Sequence variants of a minibinder against a Nocardiopsis protein

The target was a subtilisin inhibitor domain-containing protein from Nocardiopsis.

Target sequence: MSICKTFGAVAGAFVIAATMFTGTANAATLETVDADASATYWLAVVPGSLTDPDRPLDWSQATSVTLNCDPATGDHPNPKAACDLIEKSGSIASIEKGAICPKIYMPVTAFASGGEQYRETYPNKVCLNSDKGAVYQF

Starting binder: DEEFIREVLKLLDEVKETENNKGKLKEVKRLLEKIRESKGLSPKEEFEVVKESLSEIMNILMDLYFDNPENRKVILKIISKVDGYVKWYAAAHQ

Predicted structure:
């Protein structure tokens, strides 16, 4: 099975076998980060804030996509641009921040799972788009 | 729908329960039952109950996903299924 293709794919590599399951007491963790699953993401943008109780997350208004990298595919509107940016930066969390963030309070929260466990609230979608480029432009 | 609820409950039973997550798992199950019970309400009332309950379920599942590394595979399966249902439900009730 192409391990890098699905959520929760297994640690690739004989590295796990070489350590002989030494870390398999935490196998769920290794299996969840395995992966070259590092190339498969579920991404979501959700209105609301992780921290502001007056603006709880509203998943009924969320947008979400699947993004696969290597090769760049999925129902993301621009998989190649998103994957290239993640690869260039090393991770979604590390993408170089942009300069545009208007002072409008309509918070959104970006999520990633699969290849990366990432969540961050932005004051508005423009700030998110400036900071994360193509990755969350859906 | 009834099939969605049964499938999510089956996946929830695969989560390794701990003292730290059992309350959240119970709350997800309660919210699924609330959705099932909403079928007797008016269409407007049902829509609001289902919408809010699904959003609460997703919030709990995302917290479980980040806080429960040992269960991430199964939690992600549940997240994927709930997300698909949210999209279907929104489209069906436009």
């Amino acid at each position: 099975m192409s391990i890098c293709k699905t959520f929760g794919a297994v640690a690739g590599a004989f590295v796990i076998a070489a350590t002989m399951f030494t870390g398999t007491a935490n196998a769920a963790t290794l299996e969840t980060v395995d992966a070259d699953a590092s190339a498969t993401y579920w991404l979501a943008v959700v209105p609301g804030s992780l921290t502001d109780p007056d603006r709880p997350l509203d998943w009924s208004q969320a947008t979400s996509v699947t993004l696969n990298c290597d090769p760049a595919t999925g129902d993301h509107p621009n998989p190649k641009a998103a994957c290239d940016l993640i690869e260039k930066s090393g991770s979604i969390a590390s993408i170089e921040k942009g300069a545009i963030c208007p002072k409008i309070y309509m918070p959104v929260t970006a999520f990633a799972s699969g290849g990366e466990q990432y969540r961050e609230t932005y004051p508005n979608k423009v700030c998110l788009n400036s900071d994360k480029g193509a990755v969350y432009q859906f | 729908d009834e099939e969605f609820i049964r499938e999510v409950l089956k996946l929830l039973d695969e989560v390794k329960e701990t003292e730290n997550n059992k309350g959240k798992l119970k709350e997800v199950k309660r919210l699924l039952e609330k959705i099932r019970e909403s079928k007797g309400l008016s269409p407007k009332e049902e829509f609001e109950v289902v919408k809010e309950s699904l959003s609460e379920i997703m919030n709990i599942l995302m917290d479980l996903y980040f806080d429960n590394p040992e269960n991430r595979k199964v939690i992600l399966k549940i997240i994927s299924k709930v997300d698909g249902y949210v999209k279907w439900y929104a489209a069906a009730h436009q």

Every structure and outcome below was computed rather than measured, so all comparisons of binding are predictions.

1. Ser55→Asn + Asn59→Asp changed helix 3 of the starting binder. Ser55 had touched target Trp59 and hydrogen-bonded to the backbone of target Leu57 and Trp59, while Asn59 lay against that leucine and hydrogen-bonded to the tryptophan. The variant underperformed in silico, leaving the start as the working design. No reliable binding mode emerged. Losing the amide donor at binder position 59 may have mattered, but neither mutation was tested alone.

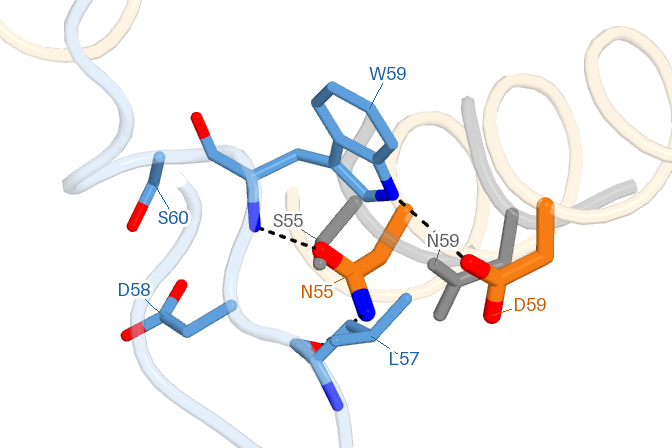
Ser55→Asn + Asn59→Asp, with old side chains in gray, new ones in orange, and target Leu57, Asp58, Trp59 and Ser60 in blue. In every panel, a dashed line is a polar contact in that particular model; the text counts only contacts that most of the models share.

2. Asp83→Asn neutralized a helix 4 residue that had rested on target Trp42 and hydrogen-bonded to it and to target Ser64. Predicted binding was essentially unchanged, and the mutation was not kept. In a shifted pose, Asn83 still touched Trp42 and bonded to Ser64, suggesting that neither the charge nor the bond to Trp42 was essential.

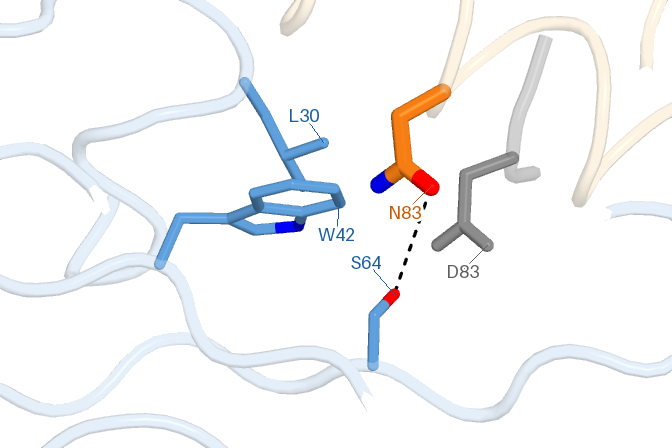
Asp83→Asn with target Leu30, Trp42 and Ser64.

3. Phe66→Ile replaced a helix 3 ring that had lain across target Gln117, Tyr118 and Arg119. The result was a far poorer predicted binder. It could not be placed on the target with confidence. A shorter, branched side chain probably could not cover this stretch as a flat ring did.

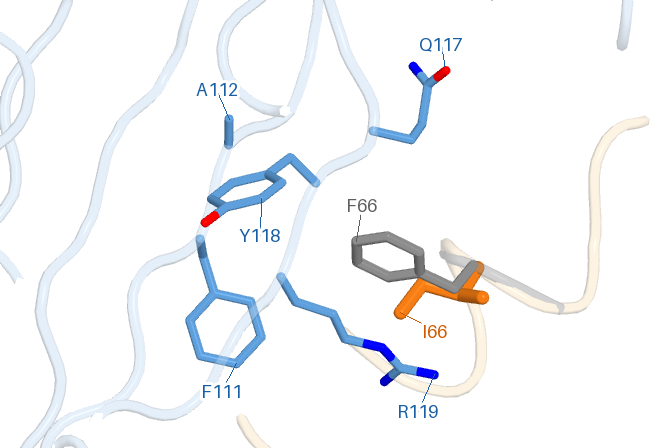
Phe66→Ile overlaid on the earlier pose, with target Phe111, Ala112, Gln117, Tyr118 and Arg119.

4. Ser55→Leu exchanged the serine bonded to the backbone of target Leu57 and Trp59 for a hydrophobic residue. This was predicted to destabilize the complex severely. The binding geometry was uncertain, but leucine cannot hydrogen-bond through its side chain and likely left the target loop's backbone without a partner.

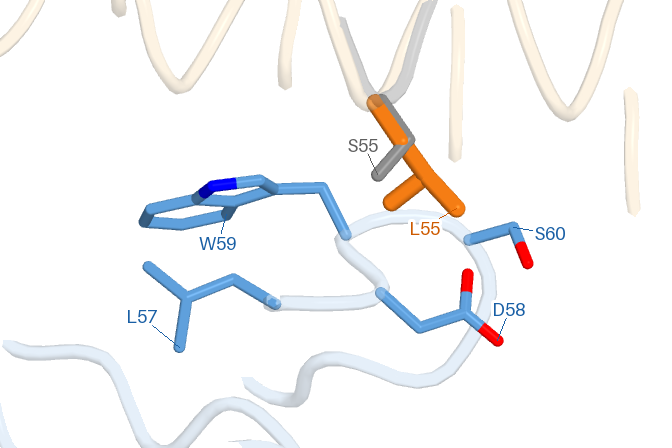
Ser55→Leu overlaid on the earlier pose, with target Leu57, Asp58, Trp59 and Ser60.

5. Asp83→Tyr put an aromatic ring in place of the carboxylate bonded to target Trp42 and Ser64. The variant greatly outperformed the start in silico and became the working design. Tyr83 kept a hydrogen bond to Ser64 and nestled against target Trp42, Trp59, Ala62 and Ser64, so the gain plausibly came from bridging the tryptophans. As the binder shifted, its Phe66 reached target Phe111 and its Val86 reached target Trp59 and Ser60. Its Lys51 left Ser60, and its Met58 and Met62 left Trp42.

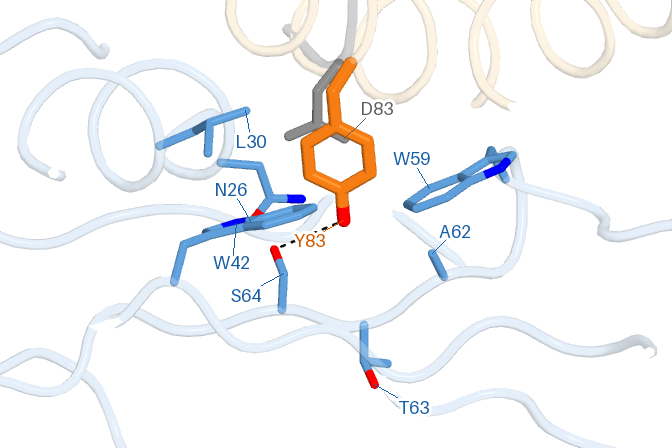
Asp83→Tyr, with the old binder overlaid on the new pose, beside target residues including Trp42, Trp59, Ala62 and Ser64.

6. Met58→Gly + Arg72→Phe altered residues that had leaned on target Trp59 and Gln117, respectively. The pair underperformed the working design by a wide margin in silico, with no dependable pose. Glycine removes packing surface and tends to loosen helices, though the arginine replacement could also have been responsible.

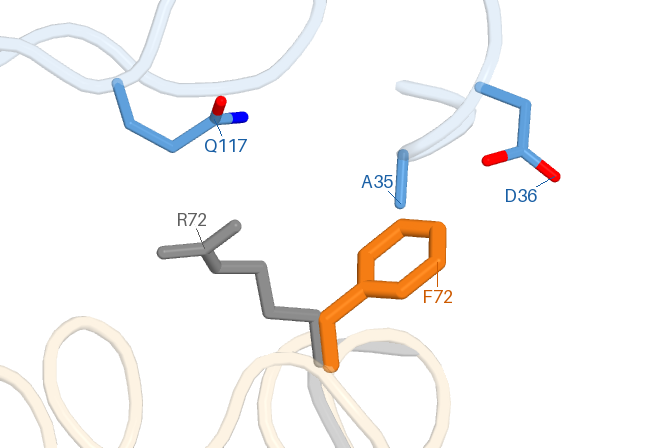
Arg72→Phe overlaid on the earlier pose, with target Ala35, Asp36 and Gln117.

7. Met58→Glu + Phe66→Tyr changed the methionine on target Trp59 and the ring on target Phe111, Gln117, Tyr118 and Arg119. This variant was a much poorer predicted binder, and its contacts could not be assigned reliably. Burying a carboxylate against tryptophan may have been costly, but that effect was not separated from the added hydroxyl.

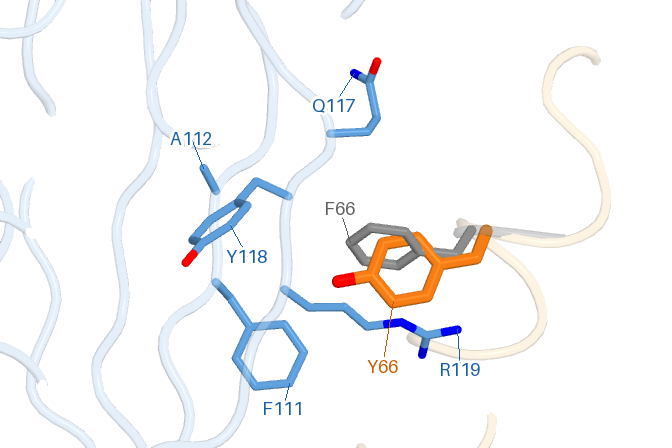
Phe66→Tyr overlaid on the earlier pose, with target Phe111, Ala112, Gln117, Tyr118 and Arg119.

8. Ser55→Met replaced a serine that now hydrogen-bonded to the backbone of target Trp59. The mutation was predicted to destabilize the complex greatly, and no convincing arrangement emerged. Flexible methionine fared like branched leucine, suggesting that this site needed a polar group.

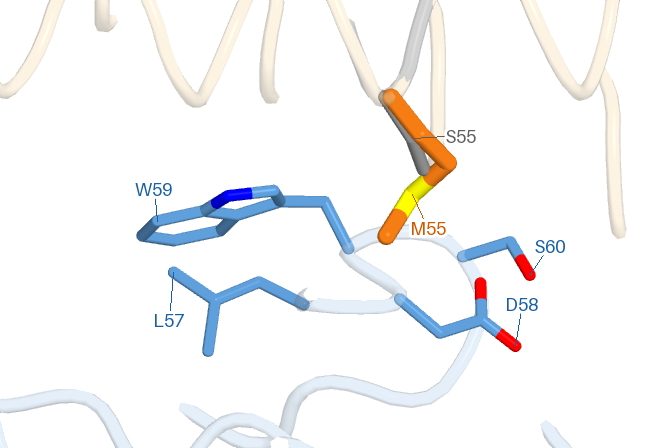
Ser55→Met overlaid on the earlier pose, with target Leu57, Asp58, Trp59 and Ser60.

9. Phe66→Tyr + Leu76→Lys modified the ring covering target Phe111 and Gln117 through Arg119, along with a helix 4 leucine touching target Leu30. The variant underperformed in silico. In a shifted pose, Tyr66 kept most of its packing and hydrogen-bonded to the backbone of target Ala112 and Tyr118, while Lys76 only grazed target Ser113 and Gly114. The new bonds perhaps failed to repay the cost of burying a hydroxyl or losing the leucine contact.

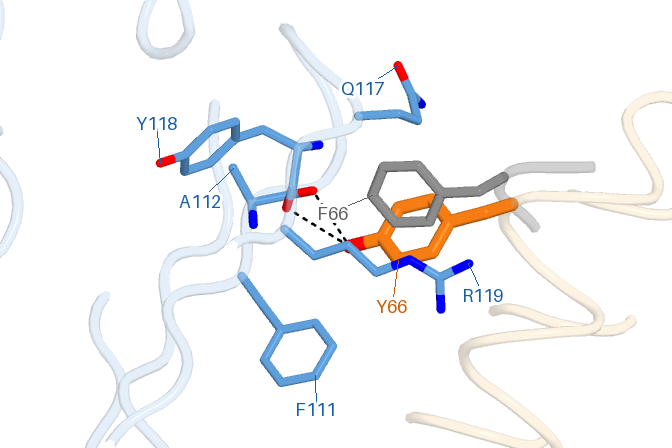
Phe66→Tyr with target Phe111, Ala112, Gln117, Tyr118 and Arg119.

10. Ile79→Tyr enlarged a helix 4 residue that had no consistent target contact in the working design. It gave a far poorer predicted binder with no trustworthy pose. Lost contacts did not explain this, although the ring might have crowded the interface or the binder's own helices.

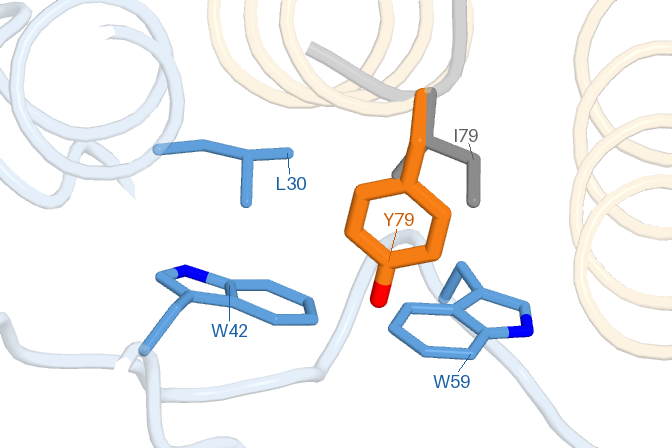
Ile79→Tyr overlaid on the earlier pose, with target Leu30, Trp42 and Trp59.

11. Ser55→Asn + Ala90→Met changed the serine bonded to the backbone of target Trp59 and a helix 4 alanine that just brushed target Ser60. The pair was predicted to stabilize the complex and joined the working design. Asn55 bonded to the backbone of target Leu57 and Trp59, and Met90 settled against Ser60, while binder Val86 left Trp59. Either mutation could have supplied the gain. Asparagine's acceptance here cast suspicion on Asn59→Asp in variant 1, though the background differed.

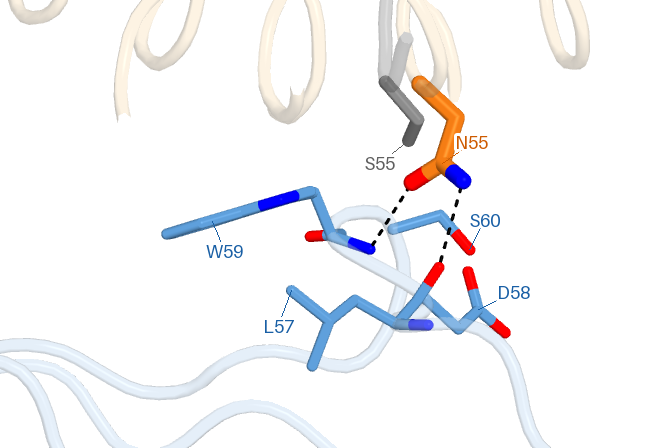
Ser55→Asn with target Leu57, Asp58, Trp59 and Ser60.

12. Tyr65→Phe + Lys87→Glu involved both interface helices. Tyr65 had lain against target Ser113 and Gln117, hydrogen-bonding to Gln117 and the target Gly114 backbone, and Lys87 had bonded to the backbone of target Ser60 and Ala62. In silico, the variant underperformed badly. The binder moved, Phe65 kept the packing without the bonds, and Glu87 scarcely reached target Ser64. Neither new side chain can donate to a backbone carbonyl, a likely reason for the loss.

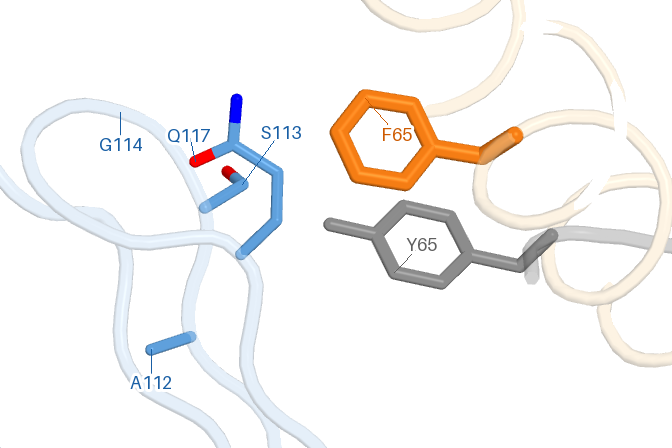
Tyr65→Phe with target Ala112, Ser113, Gly114 and Gln117.

13. Lys73→Tyr + Tyr83→Glu replaced a lysine that skimmed target Asp34 and Asp36 and the tyrosine on target Trp42, Trp59 and Ser64. This was a poorer predicted binder than the working design. In the altered pose, Tyr73 found no lasting partner, and Glu83 kept the Trp42 contact and Ser64 bond but missed Trp59. Binder Lys87 traded its bond to target Ala62 for one to Ser64. Losing the aromatic bridge probably contributed.

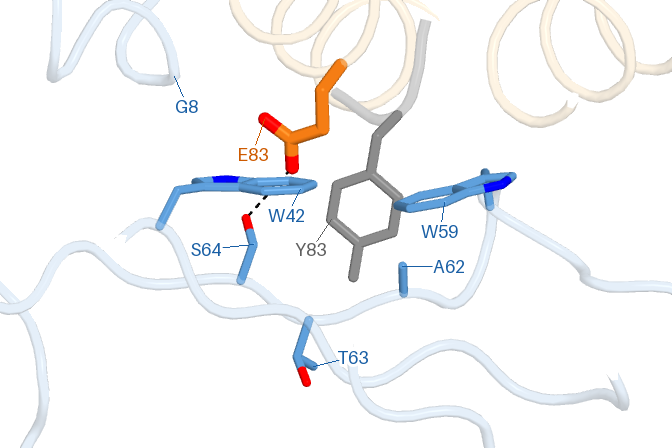
Tyr83→Glu beside target residues including Trp42, Trp59, Ala62 and Ser64.

14. Tyr65→Phe + Tyr83→Gln changed the tyrosine bonded to target Gly114 and Gln117 and the one spanning target Trp42, Trp59 and Ser64. Together they were predicted to destabilize the complex sharply. Phe65 again packed without hydrogen bonds, Gln83 engaged only Trp59, through packing and a backbone bond, and binder Lys87 released target Ala62. Both Phe65 variants suffered large losses, which implicated the hydroxyl without isolating it.

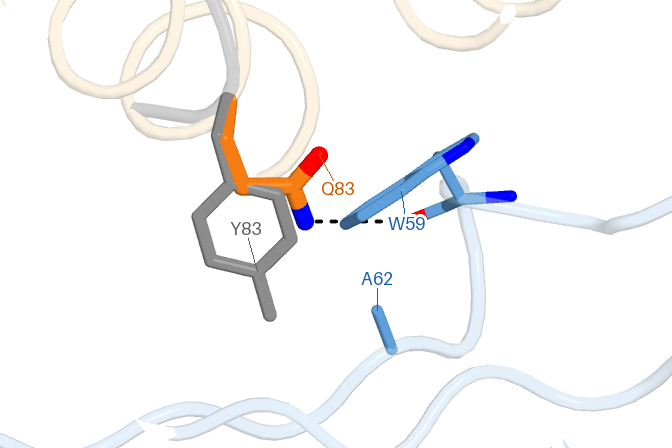
Tyr83→Gln, with the old binder overlaid on the new pose, beside target Trp59 and Ala62.

15. Met62→Gln introduced an amide where helix 3 met target Trp59 and Phe111. The variant roughly matched the working design in silico, and methionine was retained. Gln62 touched the same residues, so a long, flexible shape may have mattered more here than hydrophobicity. Elsewhere, binder Ser80 bonded to the backbone of target Ala27, and binder Phe66 lost touch with Phe111.

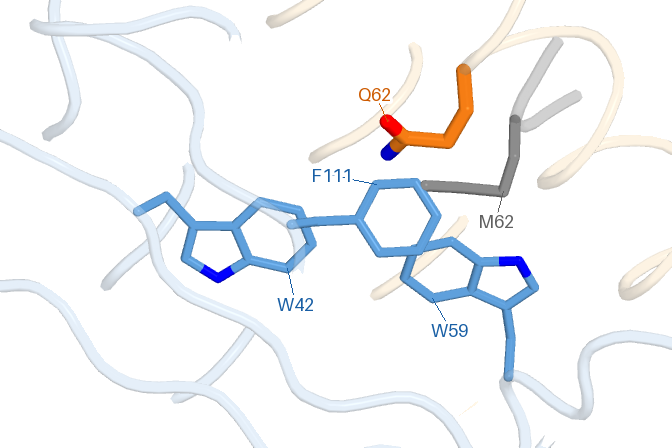
Met62→Gln with target Trp42, Trp59 and Phe111.

16. Leu76→Pro + Ser80→Leu changed a helix 4 leucine now in marginal contact with target Ser113 and a serine with no regular target partner. The variant was a better predicted binder and became the working design. Pro76 stayed peripheral, while Leu80 rested on target Trp42. Binder Met62 additionally reached target Leu50, Leu57 and Arg119, and binder Tyr65 lost a side-chain bond to target Gln117. Covering more of Trp42 was a plausible cause, but proline can bend a helix and may also have contributed.

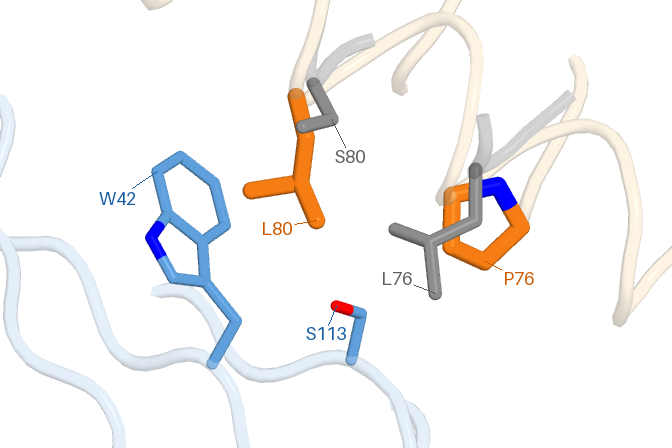
Leu76→Pro + Ser80→Leu with target Trp42 and Ser113.

17. Tyr65→Ser + Phe66→Tyr altered adjacent rings, the first contacting target Phe111, Ser113, Gly114 and Gln117, the second target Phe111 and Gln117 through Arg119. The combination was predicted to destabilize the complex. With the binder repositioned, Ser65 merely bonded to Ser113, Tyr66 touched only Gln117 and Arg119, and binder Met62 lost its recently added contacts. Reduced aromatic coverage likely hurt.

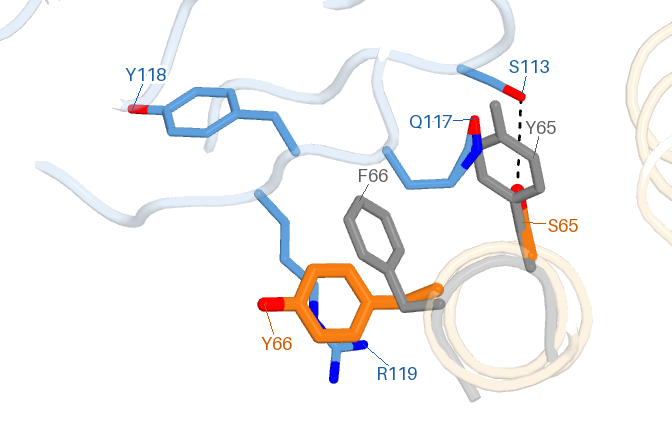
Tyr65→Ser + Phe66→Tyr, with the old binder overlaid on the new pose, beside target Ser113, Gln117, Tyr118 and Arg119.

18. Phe66→Ser + Tyr83→Lys replaced the ring on target Phe111 and Gln117 through Arg119 and the ring on target Trp42, Trp59, Ala62 and Ser64. The variant underperformed heavily in silico and had no well-defined pose. Small serine and charged lysine presumably could not reproduce the broad packing at either site.

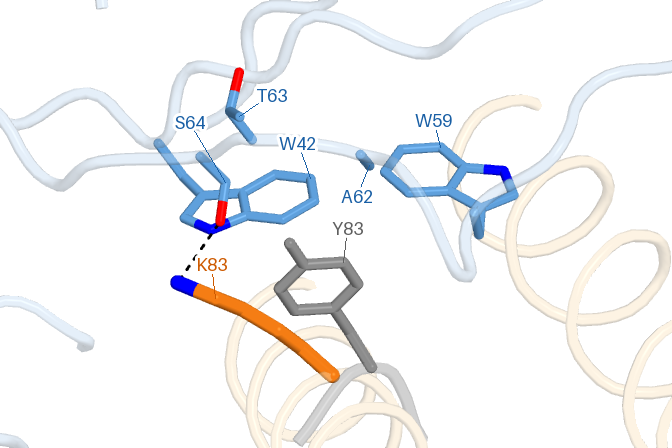
Tyr83→Lys with target Trp42, Trp59, Ala62, Thr63 and Ser64.

The best design overall was variant 16, a far better predicted binder than the start. It carried Ser55→Asn + Leu76→Pro + Ser80→Leu + Asp83→Tyr + Ala90→Met, and its interface was modelled with confidence.

Final binder: DEEFIREVLKLLDEVKETENNKGKLKEVKRLLEKIRESKGLSPKEEFEVVKESLNEIMNILMDLYFDNPENRKVIPKIILKVYGYVKWYMAAHQ

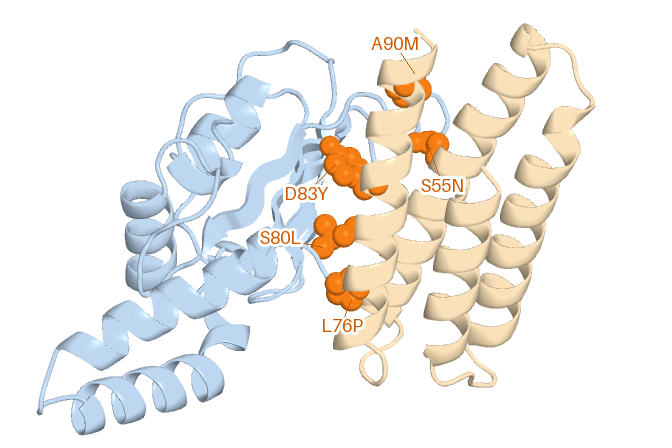
The whole final complex, with the target in pale blue, the binder in pale orange, and side chains that differ from the start as orange spheres.

The predictions favored a binder that covered target Trp42 and Trp59 with aromatic and aliphatic side chains. Binder Tyr83 had the clearest support, with Met58, Ile79 and Leu80 packing around the same tryptophans. Over target Phe111 and Gln117 through Arg119, the preference was for binder Phe66 beside Tyr65, whose hydroxyl reached the target Gly114 backbone. Binder position 62 accepted methionine or glutamine.

Along the target loop from Leu57 to Ala62, the predictions favored hydrogen-bond donors on the binder: serine or asparagine at 55, asparagine at 59 and lysine at 87, the last two tested only in paired mutations. Binder Val86 and Met90 covered target Ser60, and binder Asp63, never varied, formed a salt bridge with target Arg119.

The clearest things to avoid in the binder were large hydrophobic residues at 55, isoleucine at 66 and tyrosine at 79. Paired mutations also argued, less directly, against glycine or glutamate at 58, tyrosine at 66, and giving up Tyr65 or Tyr83.